The target was an ArsR family transcriptional regulator from Nitrososphaerota.

Target sequence: MNEDFDKRQMMDVLVDPNVSVILSELEDGEKDSIYLTKKLQISEDEIKSRLSYVTEHGFVIVRQDGKSTSFSVDRDKLNKIMESDENFASVVDGLTELDQFLN

Starting nanobody (VHH), numbered sequentially along the chain: QLQLVESGGGLVQAGGSMRLSCAASRNVRHMLLGWHRQAPGKQRELVAKILLRYTGYADSVKGRFTISRDNTKNTVYLQMNSLKVEDTAVYYCAALDYGENAGYWGQGTQVTVSS

The two are predicted to dock like this:
Amino acid sequence: MNEDFDKRQMMDVLVDPNVSVILSELEDGEKDSIYLTKKLQISEDEIKSRLSYVTEHGFVIVRQDGKSTSFSVDRDKLNKIMESDENFASVVDGLTELDQFLN
Amino acid sequence: QLQLVESGGGLVQAGGSMRLSCAASRNVRHMLLGWHRQAPGKQRELVAKILLRYTGYADSVKGRFTISRDNTKNTVYLQMNSLKVEDTAVYYCAALDYGENAGYWGQGTQVTVSS
């Protein structure tokens, strides 16, 4: 909700395939847990667990309507963090060196 | 392993337009992708980045450059309009694959803007 989170940590979470695959399903709008669990073949608890950091900081919004749980993305927050000039080049360089070392 | 191959660079006059392409050798749909550039004697600098549909730009190119992607071709693009001599640089495509803890650079494509 505010800008007290670590922007680098948030970017690392947003690019994690376990998170980004769920975010991809939310690009078209809000989705309920029945849709997501069926589409992604993971439990609702696993979805909540994967999204815990982004939910804590308001990038994902969880709505409870009776027994129904649904998820959506705060698009303005995502656009704003993507305008950050954080150390993308440094991360690419570091991971590139690791990849070359291991191969 | 991921290979990134840039294309579309060359010589262009100031005020002109150019489109760069970066073809990836496999699926990059969930990766953080971007363009960087390095002018002679300067450090590499971020130009644009894209994650899913969300984009970010350096202040120096906002309103002139547009990053986009084609998910069916594993390709990311940089549309460069209203080019200035100061945009002259080698442009590099970059990708972060956190699932494999790997980062990748392309070999670069030269963009030269003449006055």
């Amino acid at each position: 909700m505010n800008e007290d989170f670590d922007k680098r940590q948030m970017m690392d979470v947003l690019v994690d395939p376990n998170v980004s695959v769920i975010l991809s399903e939310l690009e078209d709008g809000e989705k309920d847990s029945i849709y997501l669990t069926k589409k992604l073949q993971i439990s609702e608890d696993e979805i909540k667990s994967r999204l815990s950091y982004v939910t804590e900081h308001g990038f994902v919004i969880v709505r409870q309507d009776g027994k129904s749980t649904s998820f959506s993305v705060d698009r303005d927050k995502l656009n704003k963090i993507m305008e950050s000039d954080e150390n993308f080049a440094s991360v690419v360089d570091g991971l590139t060196e690791l990849d070359q070392f291991l191969n | 392993q991921l290979q990134l191959v840039e294309s579309g660079g060359g010589l262009v006059q100031a005020g002109g337009s150019m489109r760069l392409s970066c073809a990836a050798s496999r699926n990059v749909r969930h990766m953080l992708l971007g363009w960087h550039r390095q002018a002679p004697g300067k450090q590499r600098e971020l130009v644009a980045k894209i994650l899913l549909r969300y984009t970010g730009y350096a202040d120096s190119v906002k309103g002139r450059f547009t990053i986009s992607r084609d998910n069916t071709k594993n390709t990311v693009y940089l549309q460069m309009n209203s080019l200035k001599v100061e945009d002259t640089a080698v442009y590099y495509c970059a990708a972060l694959d956190y699932g494999e803890n790997a980062g990748y650079w392309g070999q670069g494509t030269q963009v030269t803007v003449s006055s």

All structures and outcomes were computational predictions, not measurements.

## Round 1

Swapping Lys49 to Met and Arg53 to Tyr, both in the binder's CDR2, ranked worse than the start. Lys49 had touched target Met82 and Phe88 and hydrogen-bonded to the Ser84 backbone, while Arg53 had formed salt bridges with target Glu27 and Asp28. The variant could not be placed reliably. Losing these polar contacts probably mattered, but neither swap was tested alone.

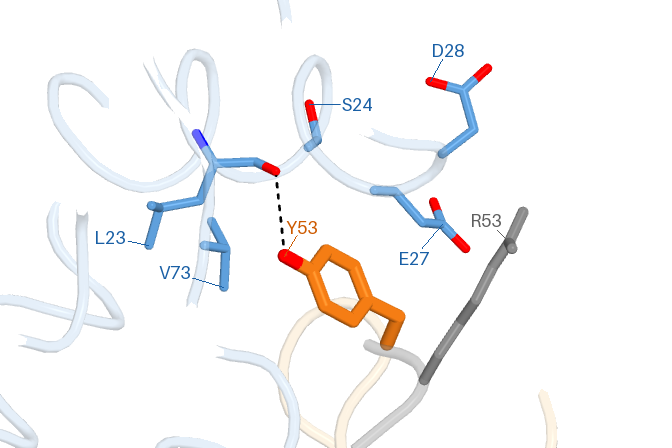
Arg53 to Tyr near target Glu27 and Asp28, with the old side chain gray, the new one orange and target residues blue. The close-ups each come from a single predicted structure, whose polar contacts are dashed; the text goes by what most predictions agree on, which may be fewer bonds.

## Round 2

With Tyr54 to Leu in CDR2, the modelled interface deteriorated. The tyrosine had rested against target Arg75 and Leu78, and the variant's position was uncertain. A broad aromatic ring may cover these side chains better than leucine can.

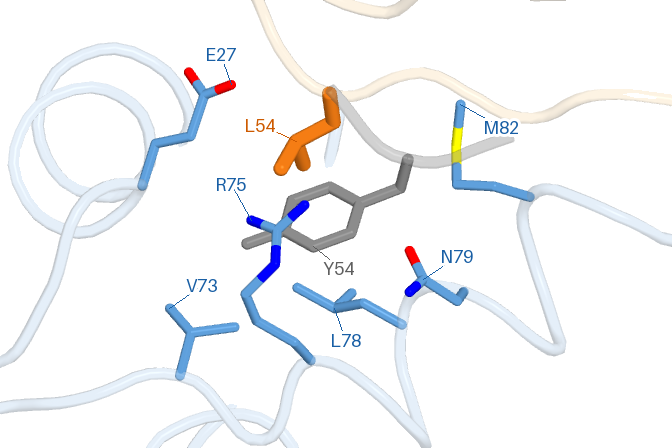
Tyr54 to Leu beside target Arg75, Leu78 and Asn79.

## Round 3

Leu51 to Ile, also in CDR2, ranked worse. Leu51 had sat against a hydrophobic patch of target Leu14, Val15 and Met82. No dependable pose emerged for the variant, but because the residues are isomers, the likely cause was shape: isoleucine branches closer to the backbone.

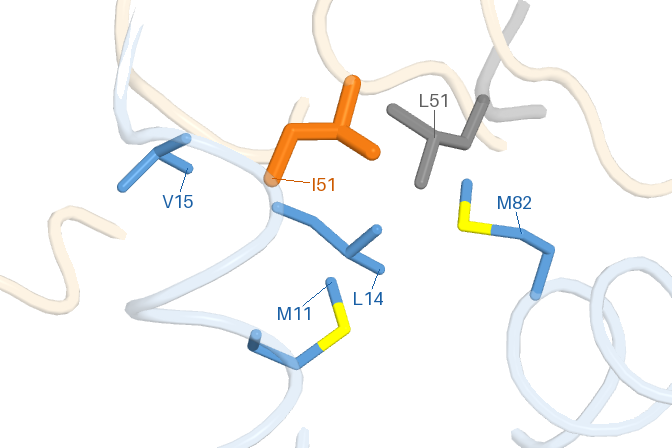
Leu51 to Ile among target Leu14, Val15 and Met82.

## Round 4

The CDR3 swap Ala102 to Ile ranked worse. Alanine had only grazed target Asp99, and the new contacts could not be established, leaving the decline unexplained.

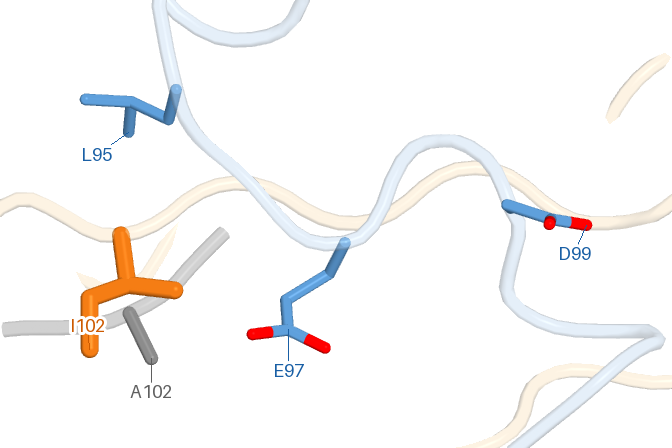
Ala102 to Ile near target Leu95, Glu97 and Asp99.

## Round 5

The modelled interface deteriorated with Thr55 to Ile in CDR2. Threonine had made marginal contact with target Asn79, Met82 and Glu83. The swap removed a hydroxyl group, but without a reliable model of the variant, the contacts offered no clear cause.

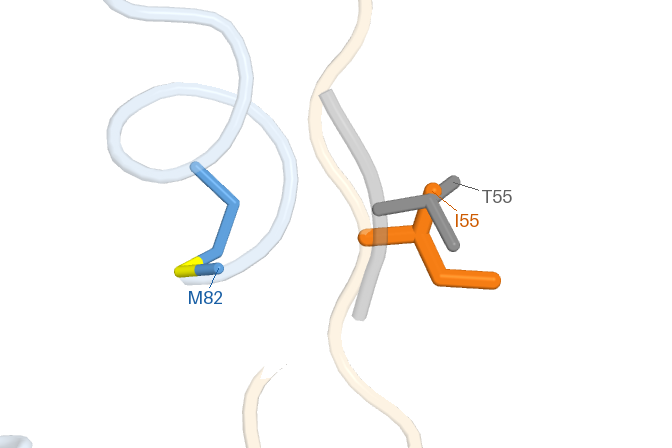
Thr55 to Ile next to target Met82.

## Round 6

In CDR1, Leu32 to Gly ranked worse. Leucine had lain against target Met11 and Phe88, and the variant had no well-defined placement. Removing the side chain presumably left these hydrophobic residues less covered and may have loosened the loop.

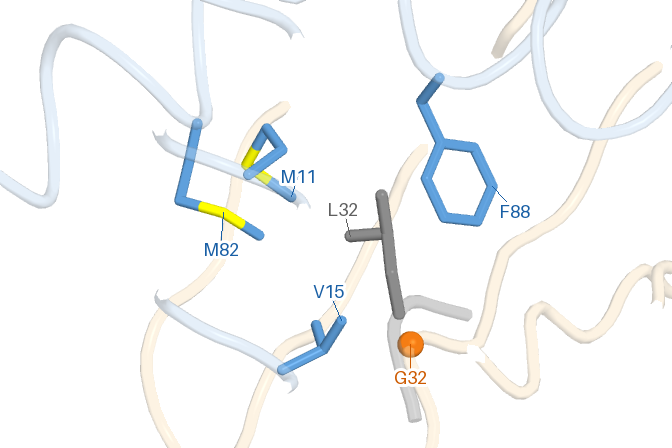
Leu32 to Gly beside target Met11 and Phe88.

## Round 7

Gly103 to Glu in CDR3 left the ranking essentially unchanged, and the start remained the running best. A glancing contact with target Leu95 gave way to one with Ser90, and binder Leu96 lost its packing against target Leu95. The glutamate formed no salt bridge and apparently added little.

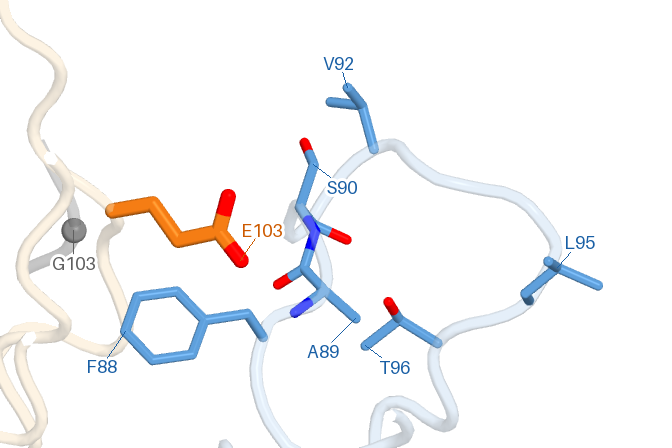
Gly103 to Glu near target Ser90 and Leu95.

## Round 8

Together, Leu52 to Thr in CDR2 and Leu96 to Phe in CDR3 ranked worse. Leu52 had met target Leu23, Ser24 and Glu27, while Leu96 had met target Val91, Val92 and Leu95. The new arrangement was uncertain. Reduced packing by threonine or crowding by phenylalanine could each have been responsible.

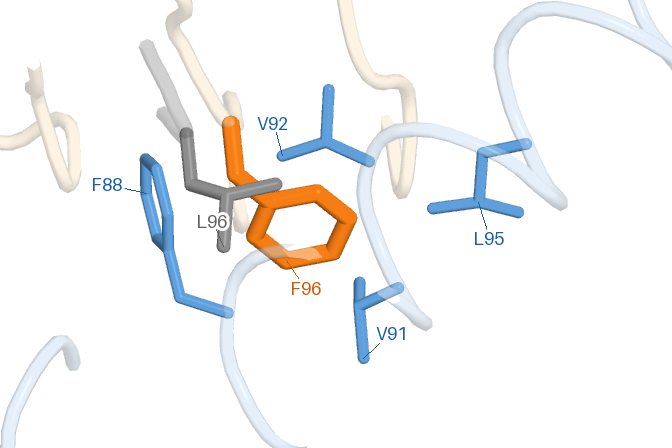
Leu96 to Phe among target Val91, Val92 and Leu95.

## Round 9

Ala94 to Tyr, at the base of CDR3, made the modelled interface deteriorate. Alanine had no consistent contact with the target, and the variant gave no trustworthy pose. The bulky ring may have disturbed the loop, though the contacts did not establish this.

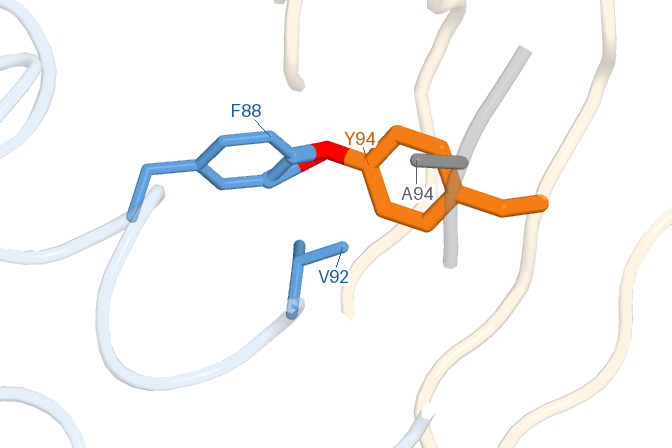
Ala94 to Tyr near target Phe88 and Val92.

## Round 10

Leu32 to Phe in CDR1 ranked worse. It was unclear what replaced leucine's contacts with target Met11 and Phe88, as the binder could not be positioned confidently. The side chain stayed hydrophobic, suggesting a problem of size or shape.

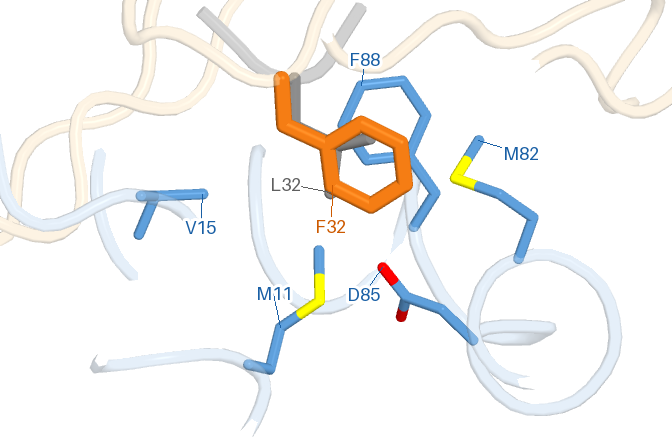
Leu32 to Phe beside target Met11, Met82 and Phe88.

## Round 11

Leu32 to Ile ranked worse, leaving the start as the running best. Again there was no reliable pose. Alongside the glycine and phenylalanine results, this suggested that the CDR1 site facing target Met11 and Phe88 favored leucine's particular shape.

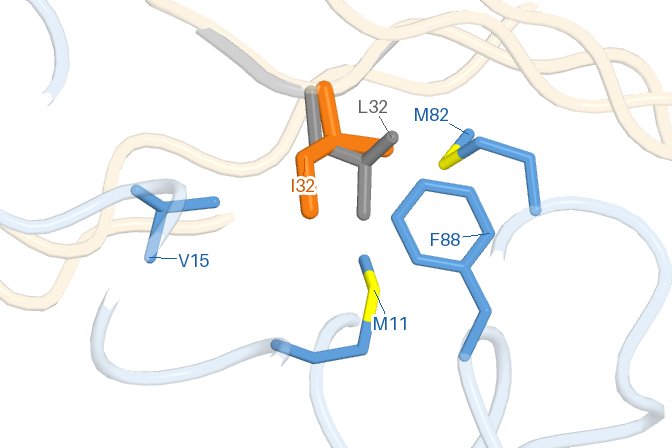
Leu32 to Ile near target Met11, Val15 and Phe88.

## Round 12

The CDR2 swap Leu51 to Phe ranked far better and became the running best. Phenylalanine kept leucine's contacts with target Leu14, Val15 and Met82 and also reached Met11, Ser20 and Leu23. The larger ring appeared to fill a mostly hydrophobic pocket between target helices that leucine had only partly occupied.

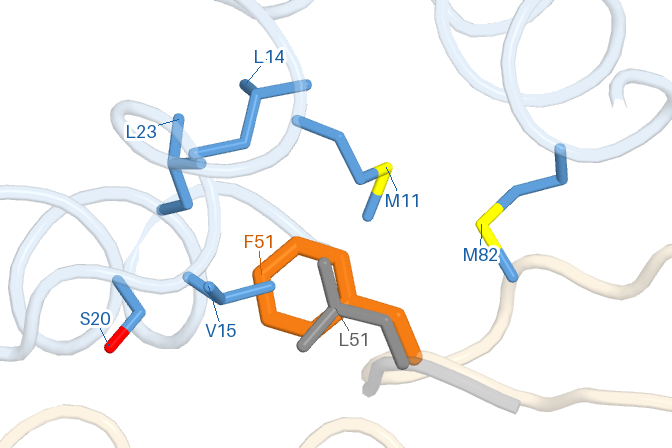
Leu51 to Phe among target Met11, Leu14, Val15, Ser20, Leu23 and Met82.

## Round 13

Repeated on the Phe51 design, Leu32 to Phe ranked far worse. Here leucine had only brushed target Met11, Val15 and Met82, whereas phenylalanine pressed against them and Phe88. Binder Lys49 gained a hydrogen bond to the target Met82 backbone, but Phe51 lost its packing with target Met11, as did Leu96 with target Leu95. The rings at binder positions 32 and 51 may have competed for space.

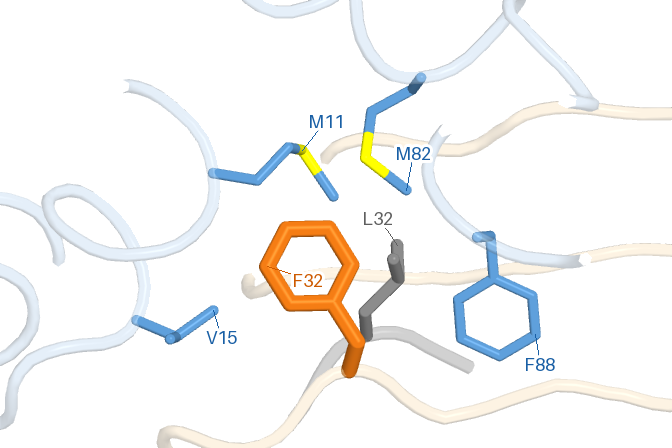
Leu32 to Phe beside target Met11, Val15, Met82 and Phe88.

## Round 14

With Leu52 to Tyr in CDR2, the modelled interface deteriorated sharply. Tyrosine retained contact with target Ser24 and Glu27 but traded Leu23 for Ser20, hydrogen-bonding to that serine's backbone. Binder Phe51 lost its packing with target Met11 and Leu23, and binder Leu96 exchanged target Leu95 for Phe88. The disrupted hydrophobic packing seemingly outweighed both the hydrogen bond and new salt bridges from binder Arg44 and Lys62 to target Asp93 and Glu83, respectively.

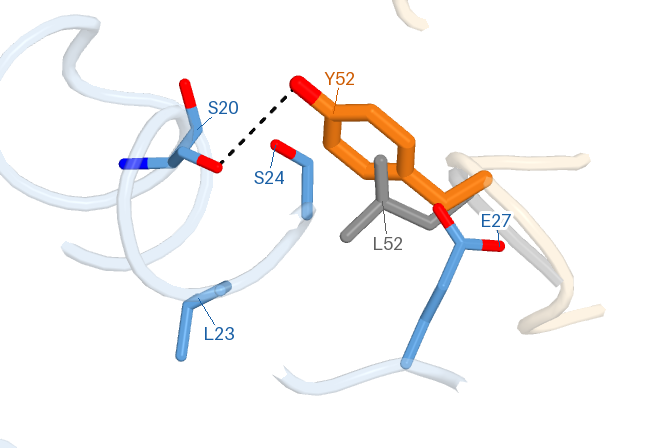
Leu52 to Tyr near target Ser20, Leu23, Ser24 and Glu27.

## Round 15

Combining Thr55 to Ile in CDR2 with Gly103 to Ile in CDR3 improved the modelled interface, and both swaps were carried forward. Position 55 only skimmed target Met82 before and after. Gly103 had scarcely reached target Leu95, whereas Ile103 settled against target Phe88, Ala89 and Val92. Binder Leu32 also gained packing with target Met11. The new hydrophobic contacts at 103 were a plausible cause, since Thr55 to Ile alone had ranked worse on the starting design, but Gly103 to Ile was never isolated.

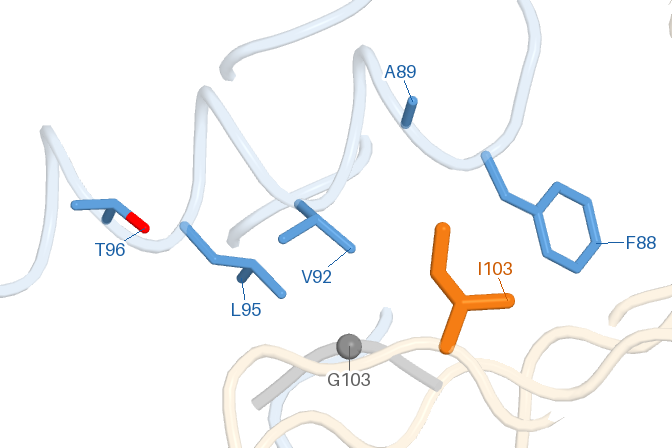
Gly103 to Ile beside target Phe88, Ala89 and Val92.

## Round 16

Arg53 to Trp in CDR2, paired with Ile103 to Trp in CDR3, ranked far worse. Arg53 had made backbone hydrogen bonds with target Glu27, although it lay near the like charge of target Arg75. Trp53 lost those bonds and leaned on target Glu27, Val73, Arg75 and Leu78. Trp103 kept target Val92 and gained Leu95, but left Phe88 and Ala89.

The binder also shifted. Its Lys49 and Tyr54 gained contacts, but Leu32 lost packing with target Met11, as did His36 and Leu46 with target Phe88. Either bulky tryptophan could have driven the move.

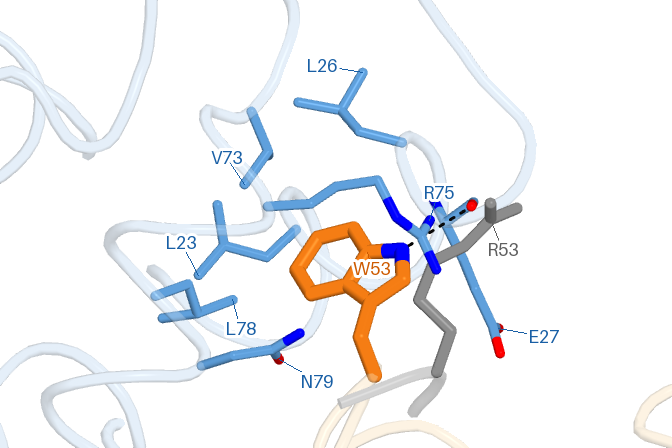
Arg53 to Trp among target Glu27, Val73, Arg75 and Leu78.

## Round 17

The CDR2 swaps Leu52 to Thr and Gly56 to Met caused the modelled interface to deteriorate greatly. Leu52 had covered target Leu23, Ser24 and Glu27, and Gly56 had lightly touched target Met82. No credible pose remained. Threonine may have been too short or methionine too bulky, but their effects could not be separated.

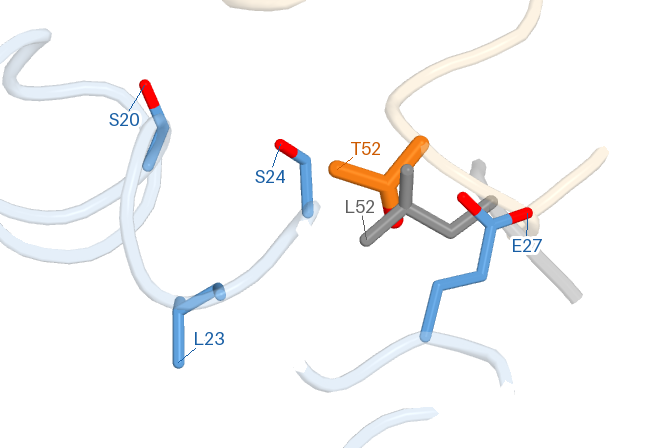
Leu52 to Thr near target Leu23, Ser24 and Glu27.

## Round 18

Tyr54 to Arg in CDR2 ranked far worse. The ring had lain along target Arg75, Leu78 and Asn79, and the variant's contacts were unresolved. As with leucine at this position, losing aromatic packing was a likely cost, here perhaps compounded by repulsion from target Arg75.

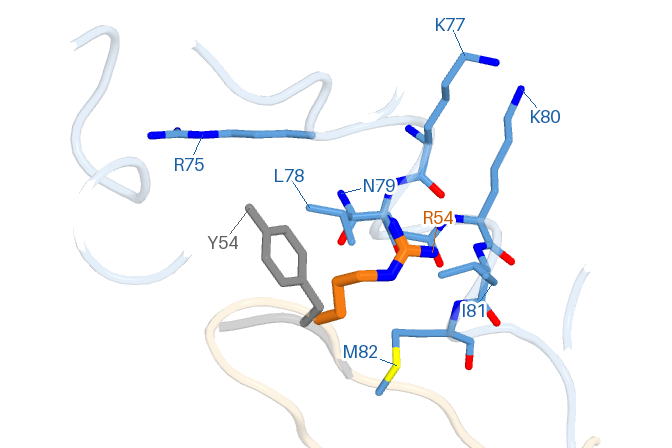
Tyr54 to Arg, laid onto the earlier design's pose, near target Arg75, Leu78 and Asn79.

## Round 19

In CDR3, Tyr98 to Lys ranked better and was retained. Lysine preserved tyrosine's packing with target Val15, Asp16 and Pro17, reached Val92, and formed salt bridges with Asp12 and Asp16. Its hydrocarbon stem and positive tip probably suited this mixed nonpolar and acidic surface. Binder Asn101 and Ile103 also gained packing with target Leu95, as did Ala102 with target Leu98.

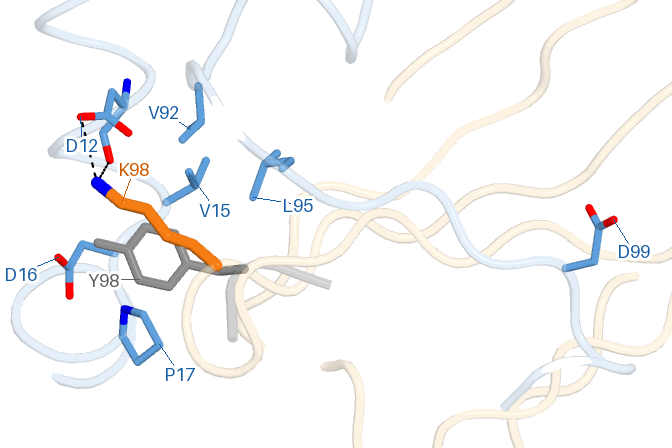
Tyr98 to Lys beside target Asp12, Val15, Asp16 and Pro17.

## Overall result

The best design in the series carried Leu51 to Phe, Thr55 to Ile, Tyr98 to Lys and Gly103 to Ile. It ranked far better than the start, and its interface was predicted with confidence.

Final sequence: QLQLVESGGGLVQAGGSMRLSCAASRNVRHMLLGWHRQAPGKQRELVAKIFLRYIGYADSVKGRFTISRDNTKNTVYLQMNSLKVEDTAVYYCAALDKGENAIYWGQGTQVTVSS

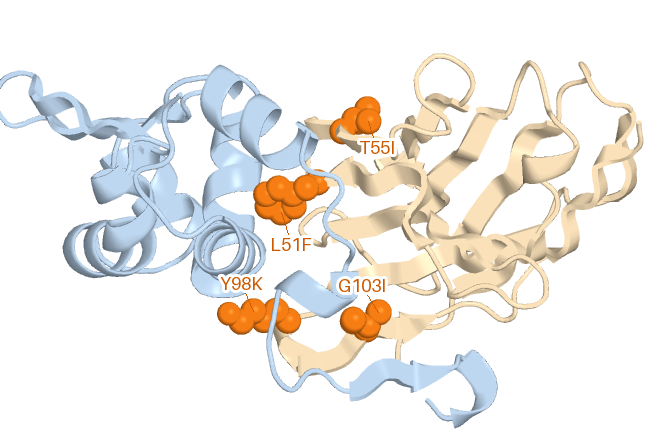
The final complex, with the target pale blue, the binder pale orange and side chains that differ from the start as orange spheres.

The predictions favored a closely fitted hydrophobic center. In CDR2, this meant phenylalanine at 51 for the target pocket around Leu14, Val15, Leu23 and Met82, flanked by leucine at 52 and an aromatic tyrosine at 54. Target Phe88 was another hub, surrounded by binder Leu32, His36, Leu46, Lys49, Ala94, Leu96 and Ile103. A medium-sized aliphatic side chain appeared to suit 103, although its benefit was seen only together with Ile55.

The favored polar residues had specific partners. Binder Lys98 paired with target Asp12 and Asp16, binder Arg29 and Arg53 engaged target Glu27, and binder Lys49 hydrogen-bonded to the target backbone at Ser84 and Glu86.

The predictions disfavored glycine, isoleucine or phenylalanine at binder position 32, isoleucine at 51 or 102, tyrosine at 52 or 94, and loss of the ring at 54. Paired swaps that removed Arg53 or shortened Leu52 also ranked worse. Overall, they favored added bulk where it appeared to fill free space while preserving neighboring contacts.